# Interface replacements in a nanobody designed against a GntR-type protein

The target was an HTH gntR-type domain-containing protein from Eubacteriales.

Target sequence: MEYRTVSIADQVFEKIERDILSGEYSHGEVLTENRLSEKHDVSRTPVREALRKLEQQHLIEMSTKGAVVKLFIS

Starting nanobody, numbered sequentially along the chain: QVQLVESGGGLAKPGGSLRLSCVATGTTYRIYDMGWYRQAPGKDRELVAEIFSTGSTYYADSVKGRFTISRDDAKNAVYLQMSDLKSEDTAVYYCNIRIYPRGSPPDYVIEYWGQGTRVTVSS

Computed backbone of the complex, before any changes:
């Protein structure tokens, strides 16, 4: 059986991106590290890494309350 | 060595039901997530449903309300109950399982794919 290793941070990033683009998270919704850590069964470190990547792609904006979802229609 | 064994595919009529099963053998490690993807002829593989160790689930919009994913960690198994089948559900369905490596806390998981099971829905 062939296998591959996959970064947990990349998996969390892809799953959150999917949830944003599919409308599971609304524009303006606040996603906390704790909520995301619990949902994805991961520690906060890969969540922080995933959120940084999502911010670089303008899918979220970090605030003092957490990651605020940004959804654009192009 | 980890092996994924898929079953439950076949022919169905519109409105019918099928139950897909996937069992992972050759591991005692904790499973991170389990899911089902599908690929129709001429299309890209798409995620159908996913279930996390916490019990949280995800469904593609096209299957919400019709398909139910579940897992049995004692058997290392994931199931997809497909109801109200439609012709657009015709595809090869692939089991996908990601497993934590030994030595937590890890920064990666090990991803395995099944060989696929064919589902055909035709009038």

All structures and binding outcomes described here were predicted by computation, and none was measured.

1. The starting nanobody served as the template for a mutant with lysine in place of Tyr100 and tyrosine in place of Pro106, both in CDR3. It ranked lower. Tyr100 had hydrogen-bonded to the backbone of target Asp41, and Pro106 had rested against target Ile8. The mutant could not be placed reliably, so its own contacts were unknown.

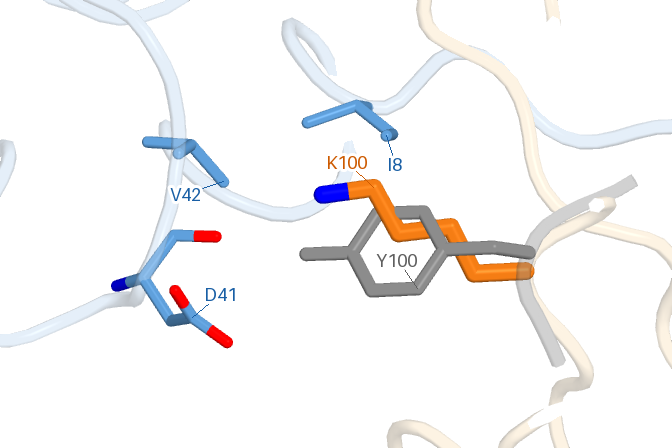
Lysine (orange) in place of Tyr100 (gray), with target Ile8, Asp41 and Val42 in blue. Here and below, any dashes link polar atoms that lie close in one sampled model; the description keeps to bonds found in a majority of the models.

2. With arginine in place of Ser53, phenylalanine in place of Tyr108 and leucine in place of Tyr112, predicted affinity decreased. Ser53 in CDR2 had hydrogen-bonded to target Asp41, while the CDR3 tyrosines had covered target Met1, Tyr3 and Thr5. Arginine could in principle pair with the aspartate, but no dependable complex emerged to support that.

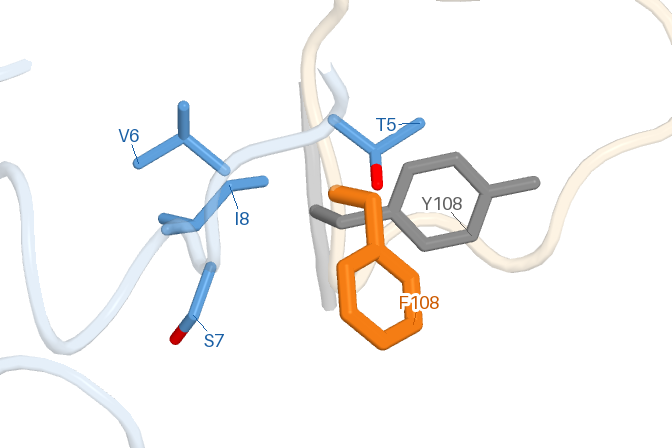
Phenylalanine in place of Tyr108, beside target Thr5 through Ile8.

3. Serines in place of Phe52, Thr54 and Asp107 improved the modelled interface, and this mutant became the template. In CDR2, position 52 left target Lys15 and only grazed target Lys39, while position 54 exchanged packing against target Asp41 for a hydrogen bond to the Lys39 backbone. Ser107 kept the main-chain bond to target Ile8. Binder Tyr32 gained hydrogen bonds to target Lys15 and the His40 backbone, and binder Ser56 met target Lys39. Binder Glu50 lost its salt bridge to Lys15, but binder Arg98, which stopped packing against target Gln11, escaped that lysine's like charge. The smaller side chains may have let the loops settle more favorably.

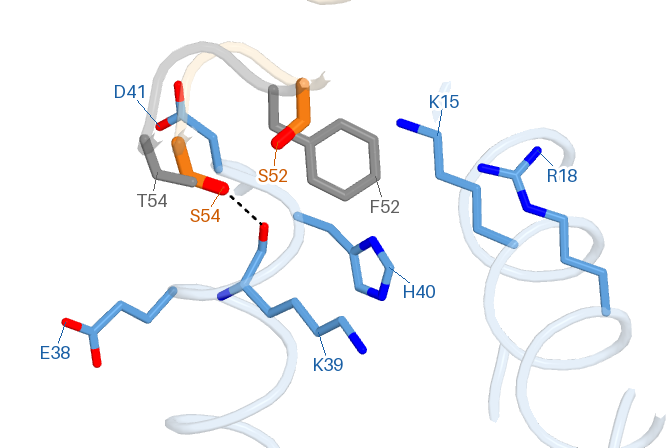
Serines in place of Phe52 and Thr54, with target Lys15, Lys39, His40 and Asp41.

4. A mutant with serine in place of Asp33, alanine in place of Arg98 and glutamate in place of Tyr108 ranked far lower. It had no well-defined binding mode. The replacements removed the CDR1 salt bridge to target Lys15, the hydrogen bond to target Gln11 and the ring over target Thr5, and any of these losses could have contributed.

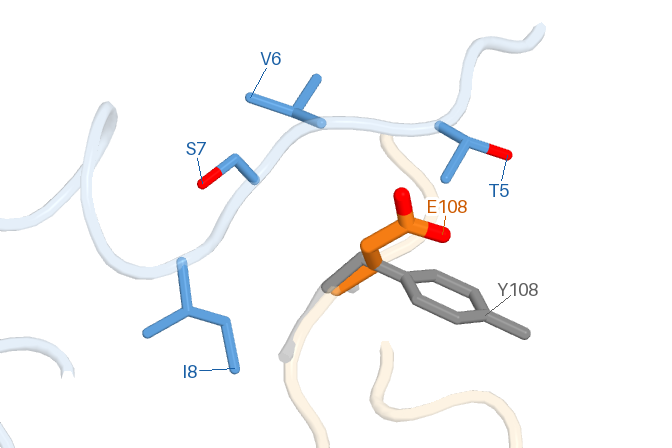
Glutamate in place of Tyr108, beside target Thr5 through Ile8.

5. Leucine in place of Tyr100 and threonine in place of Glu111 decreased predicted affinity sharply. Glu111 had held target Arg4 through both a main-chain hydrogen bond and a salt bridge, and had lain against target Val6. The new pose was uncertain, but threonine lacks the charge for that bridge, and leucine lacks the hydroxyl that had reached target Asp41.

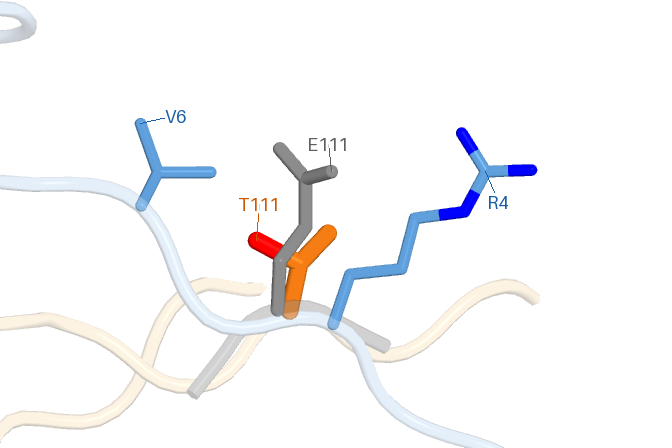
Threonine in place of Glu111, with target Arg4 and Val6.

6. With proline in place of Asp33 and glycine in place of Ser53, the nanobody was expected to be a much weaker binder. Neither residue could supply the former side-chain bonds to target Lys15 and Asp41, and both might have altered loop conformation. No trustworthy pose was available to distinguish these explanations.

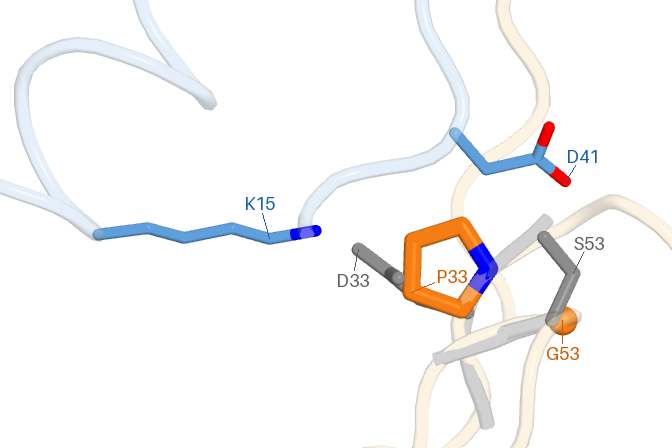
Proline in place of Asp33 and glycine in place of Ser53, laid onto the template's pose, with target Lys15 and Asp41.

7. Leucine in place of Tyr100, now with asparagine in place of Glu111, ranked lower. Leu100 lost the bond to target Asp41 and only brushed target Ile8. Asn111 preserved the main-chain bond to target Arg4 but neither the salt bridge nor the packing. Binder Tyr32 and Ser56 also let go of target Lys15 and Lys39, respectively. The decline was smaller than in mutant 5, suggesting that asparagine was better tolerated here than threonine.

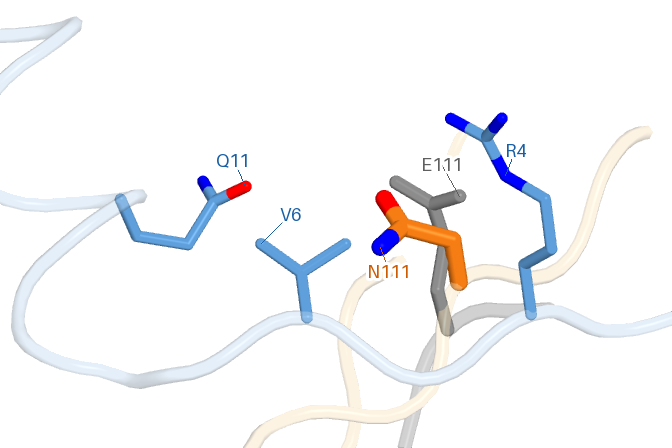
Asparagine in place of Glu111, with target Arg4, Val6 and Gln11.

8. Tryptophan went in place of Tyr100 and aspartate in place of Tyr112, and the modelled interface deteriorated badly. No reliable arrangement of the chains was found. Tyr112 had lain against target Met1 and Tyr3, largely nonpolar partners that probably suit a short carboxylate poorly, although the bulkier ring at position 100 may also have mattered.

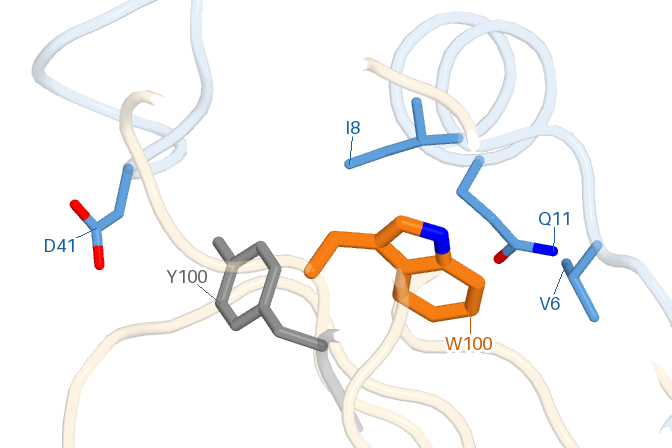
Tryptophan in place of Tyr100, with target Val6, Ile8, Gln11 and Asp41.

9. Asparagine in place of Glu50 and glutamate in place of Ile110 gave a mutant that ranked far lower. Its placement was unresolved. The first replacement removed the charge paired with target Arg18, and the second put a charge where a hydrophobic side chain had met target Tyr3, so both were plausible causes.

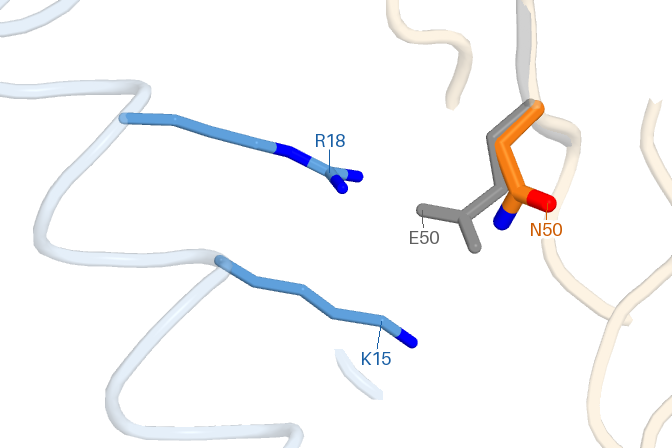
Asparagine in place of Glu50, laid onto the template's pose, with target Lys15 and Arg18.

10. With glutamine in place of Ser52 and tryptophan in place of Tyr58, both in CDR2, predicted affinity increased, and this mutant became the template. Where serine had hardly reached the target, Gln52 lay along target Lys15 and hydrogen-bonded to target His40. Trp58 kept the packing against target Arg18, now joined by framework Leu47. Glutamine's reach and polar tip offered a likely explanation, though its effect was not isolated.

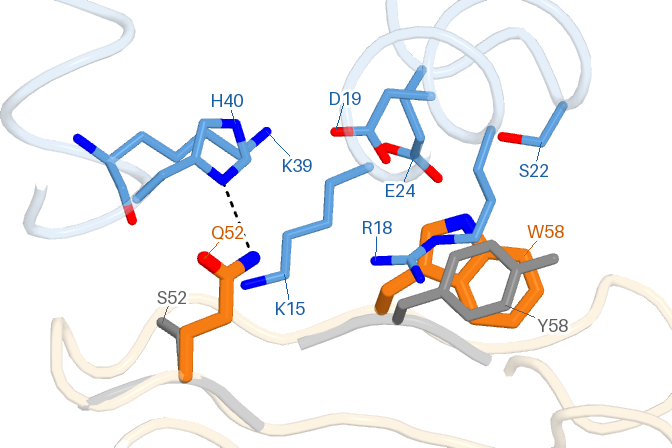
Glutamine in place of Ser52 and tryptophan in place of Tyr58, with target Lys15, Arg18, Lys39 and His40.

11. Tyrosine in place of Gln52 and serine in place of Glu111 left predicted affinity about the same, and the template was retained. Tyr52 packed against target Lys15 and His40, with its hydrogen bond going to target Arg18, and binder Tyr100 settled onto target Ile8. Ser111 kept only the main-chain bond to target Arg4. Gains in one loop may have offset losses in the other, or the Glu111 salt bridge may have been dispensable.

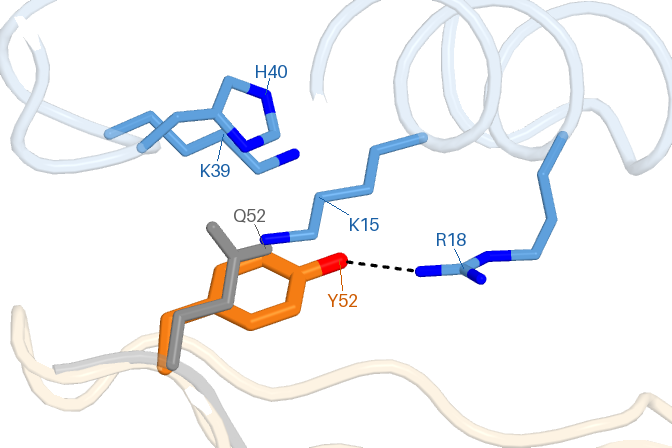
Tyrosine in place of Gln52, with target Lys15, Arg18, Lys39 and His40.

12. The mutant carrying serine in place of Arg98 and arginine in place of Tyr100 was expected to be a far weaker binder. Arg98 had both packed against and hydrogen-bonded to target Gln11, whereas Tyr100 only skimmed target Ile8 and Asp41 in this template. An arginine two positions along apparently could not compensate, and no convincing complex was obtained.

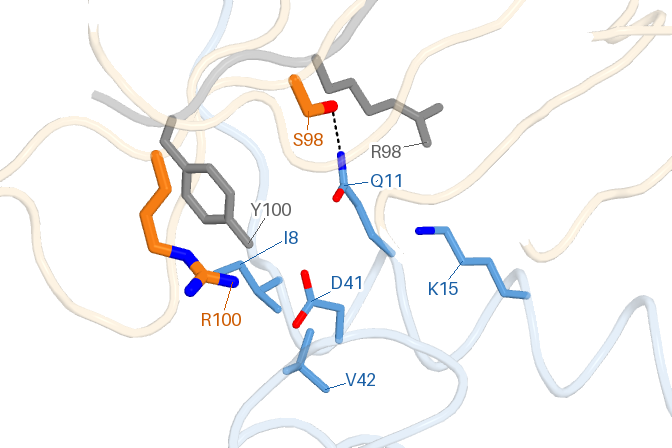
Serine in place of Arg98 and arginine in place of Tyr100, with target Ile8, Gln11, Lys15 and Asp41.

13. With lysine in place of Ser53 and serine in place of Val109, the modelled interface deteriorated. Despite its complementary charge, Lys53 made only glancing contact with target Asp41, where serine had hydrogen-bonded. Ser109 kept the main-chain bond to target Val6 but traded packing against target Ile8 for a hydrogen bond to target Gln11. Binder Tyr100 gained contact with Ile8, while binder Arg98 and Tyr32 lost their bonds to target Gln11 and Lys15. The new serine may simply have competed with Arg98.

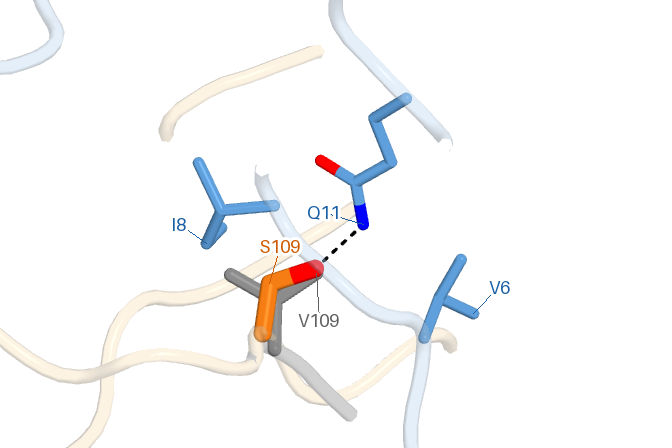
Serine in place of Val109, with target Val6, Ile8 and Gln11.

14. Valine in place of Trp58 and methionine in place of Pro106 greatly decreased predicted affinity. Val58 still touched target Arg18, and Met106, like the proline, scarcely reached target Ile8. Binder Leu47 lost its contact with Arg18, while binder Ser53 gained packing against target Asp41. Valine may cover an arginine less well than a flat ring does, but these modest changes did not fully explain so large a drop.

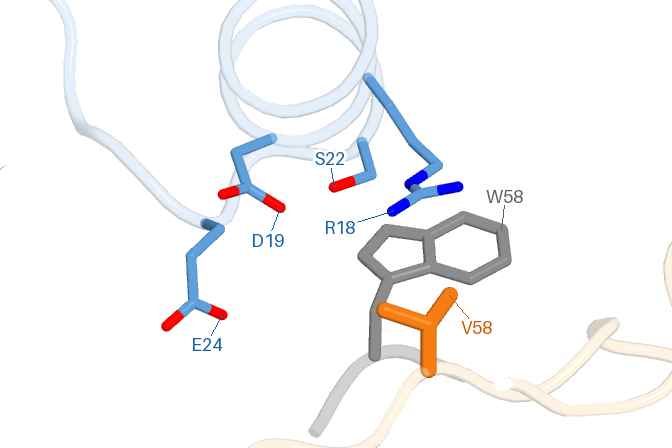
Valine in place of Trp58, with target Arg18, Asp19, Ser22 and Glu24.

15. A mutant with phenylalanine in place of Tyr32 and tyrosine in place of Trp58 ranked far higher and became the template. Phe32 in CDR1 stayed against target Val42 but gave up the hydrogen bonds to target Lys15 and the His40 backbone. The restored Tyr58 lay on target Arg18, as tryptophan had. The contacts did not explain the gain. Perhaps burying the Tyr32 hydroxyl had cost more than its bonds repaid, or tyrosine fitted position 58 better.

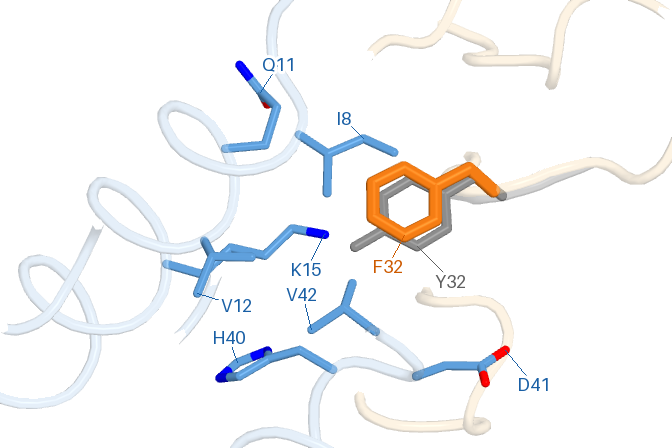
Phenylalanine in place of Tyr32, with target Lys15, His40 and Val42.

16. With tryptophan in place of Ser56 and glycine in place of Arg98, the modelled interface deteriorated severely. Ser56 had hydrogen-bonded to the backbone of target Lys39, whereas Trp56 spread over target Lys15, Asp19 and His40 and hydrogen-bonded to Asp19. Binder Phe32 reached target Gln11, and binder Glu50 regained its bridge to Lys15. Gly98, however, made no persistent contact. Losing the arginine's hold on Gln11 may have outweighed the additions, although the tryptophan could itself have been unfavorable.

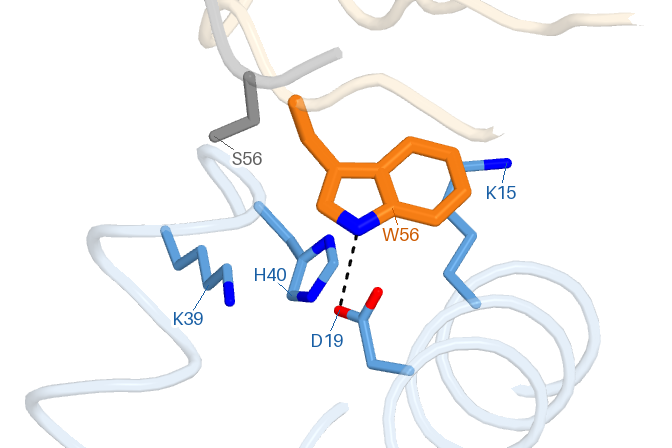
Tryptophan in place of Ser56, with target Lys15, Asp19, Lys39 and His40.

17. Threonines in place of Tyr58 and Arg98, together with glycine in place of Glu111, were expected to make a much weaker binder. The side chains that had engaged target Arg18, Gln11 and Arg4 were all shortened or removed. This probably weakened several parts of the interface at once, and the mutant found no clear position on the target.

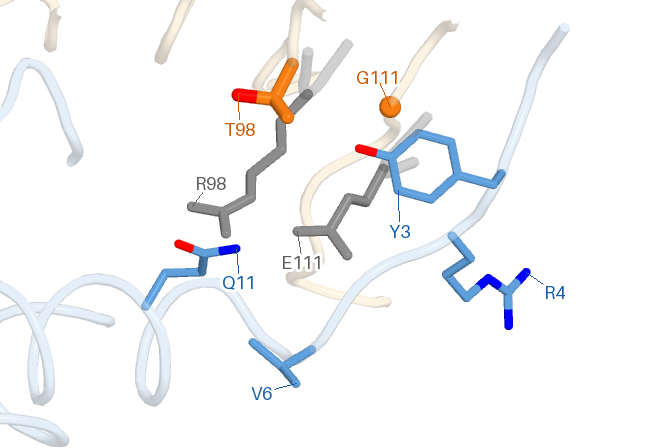
Threonine in place of Arg98 and glycine in place of Glu111, with target Tyr3, Arg4, Val6 and Gln11.

The best design overall was mutant 15, which ranked far higher than the starting nanobody and had a confidently predicted interface. It carried phenylalanine in place of Tyr32, glutamine in place of Phe52, and serines in place of Thr54 and Asp107.

Final sequence: QVQLVESGGGLAKPGGSLRLSCVATGTTYRIFDMGWYRQAPGKDRELVAEIQSSGSTYYADSVKGRFTISRDDAKNAVYLQMSDLKSEDTAVYYCNIRIYPRGSPPSYVIEYWGQGTRVTVSS

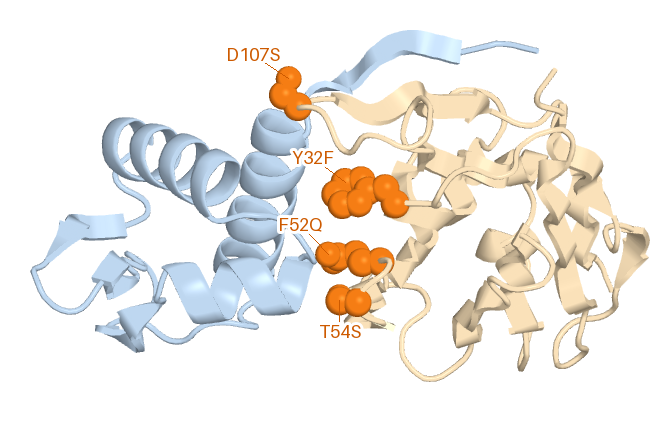
The final complex, with the target pale blue, the binder pale orange and the side chains that differ from the start as orange spheres.

The predictions favored a CDR3 running alongside the target's N-terminal strand, with main-chain bonds from binder positions 107, 109 and 111 to target Ile8, Val6 and Arg4. Aromatic or hydrophobic side chains at 108, 109, 110 and 112 covered this segment. Glutamate at 111 added a salt bridge, although serine was tolerated alongside Tyr52.

Against the target's helices, the favored binder offered Asp33 and Glu50 to target Lys15 and Arg18, an aromatic ring at 58 with Leu47 over that arginine, and Arg98 to target Gln11. It placed phenylalanine at 32 against target Val42, a side chain at 52 long enough to reach target His40, and small hydroxyl residues at 53, 54 and 56 to bond with target Asp41 and the Lys39 backbone.

The predictions disfavored every mutant that replaced binder Arg98, Asp33, Ser53 or Tyr100, put an acid at 108, 110 or 112, or removed the ring at 58. Because replacements always came in groups, these preferences remain inferences for any single position.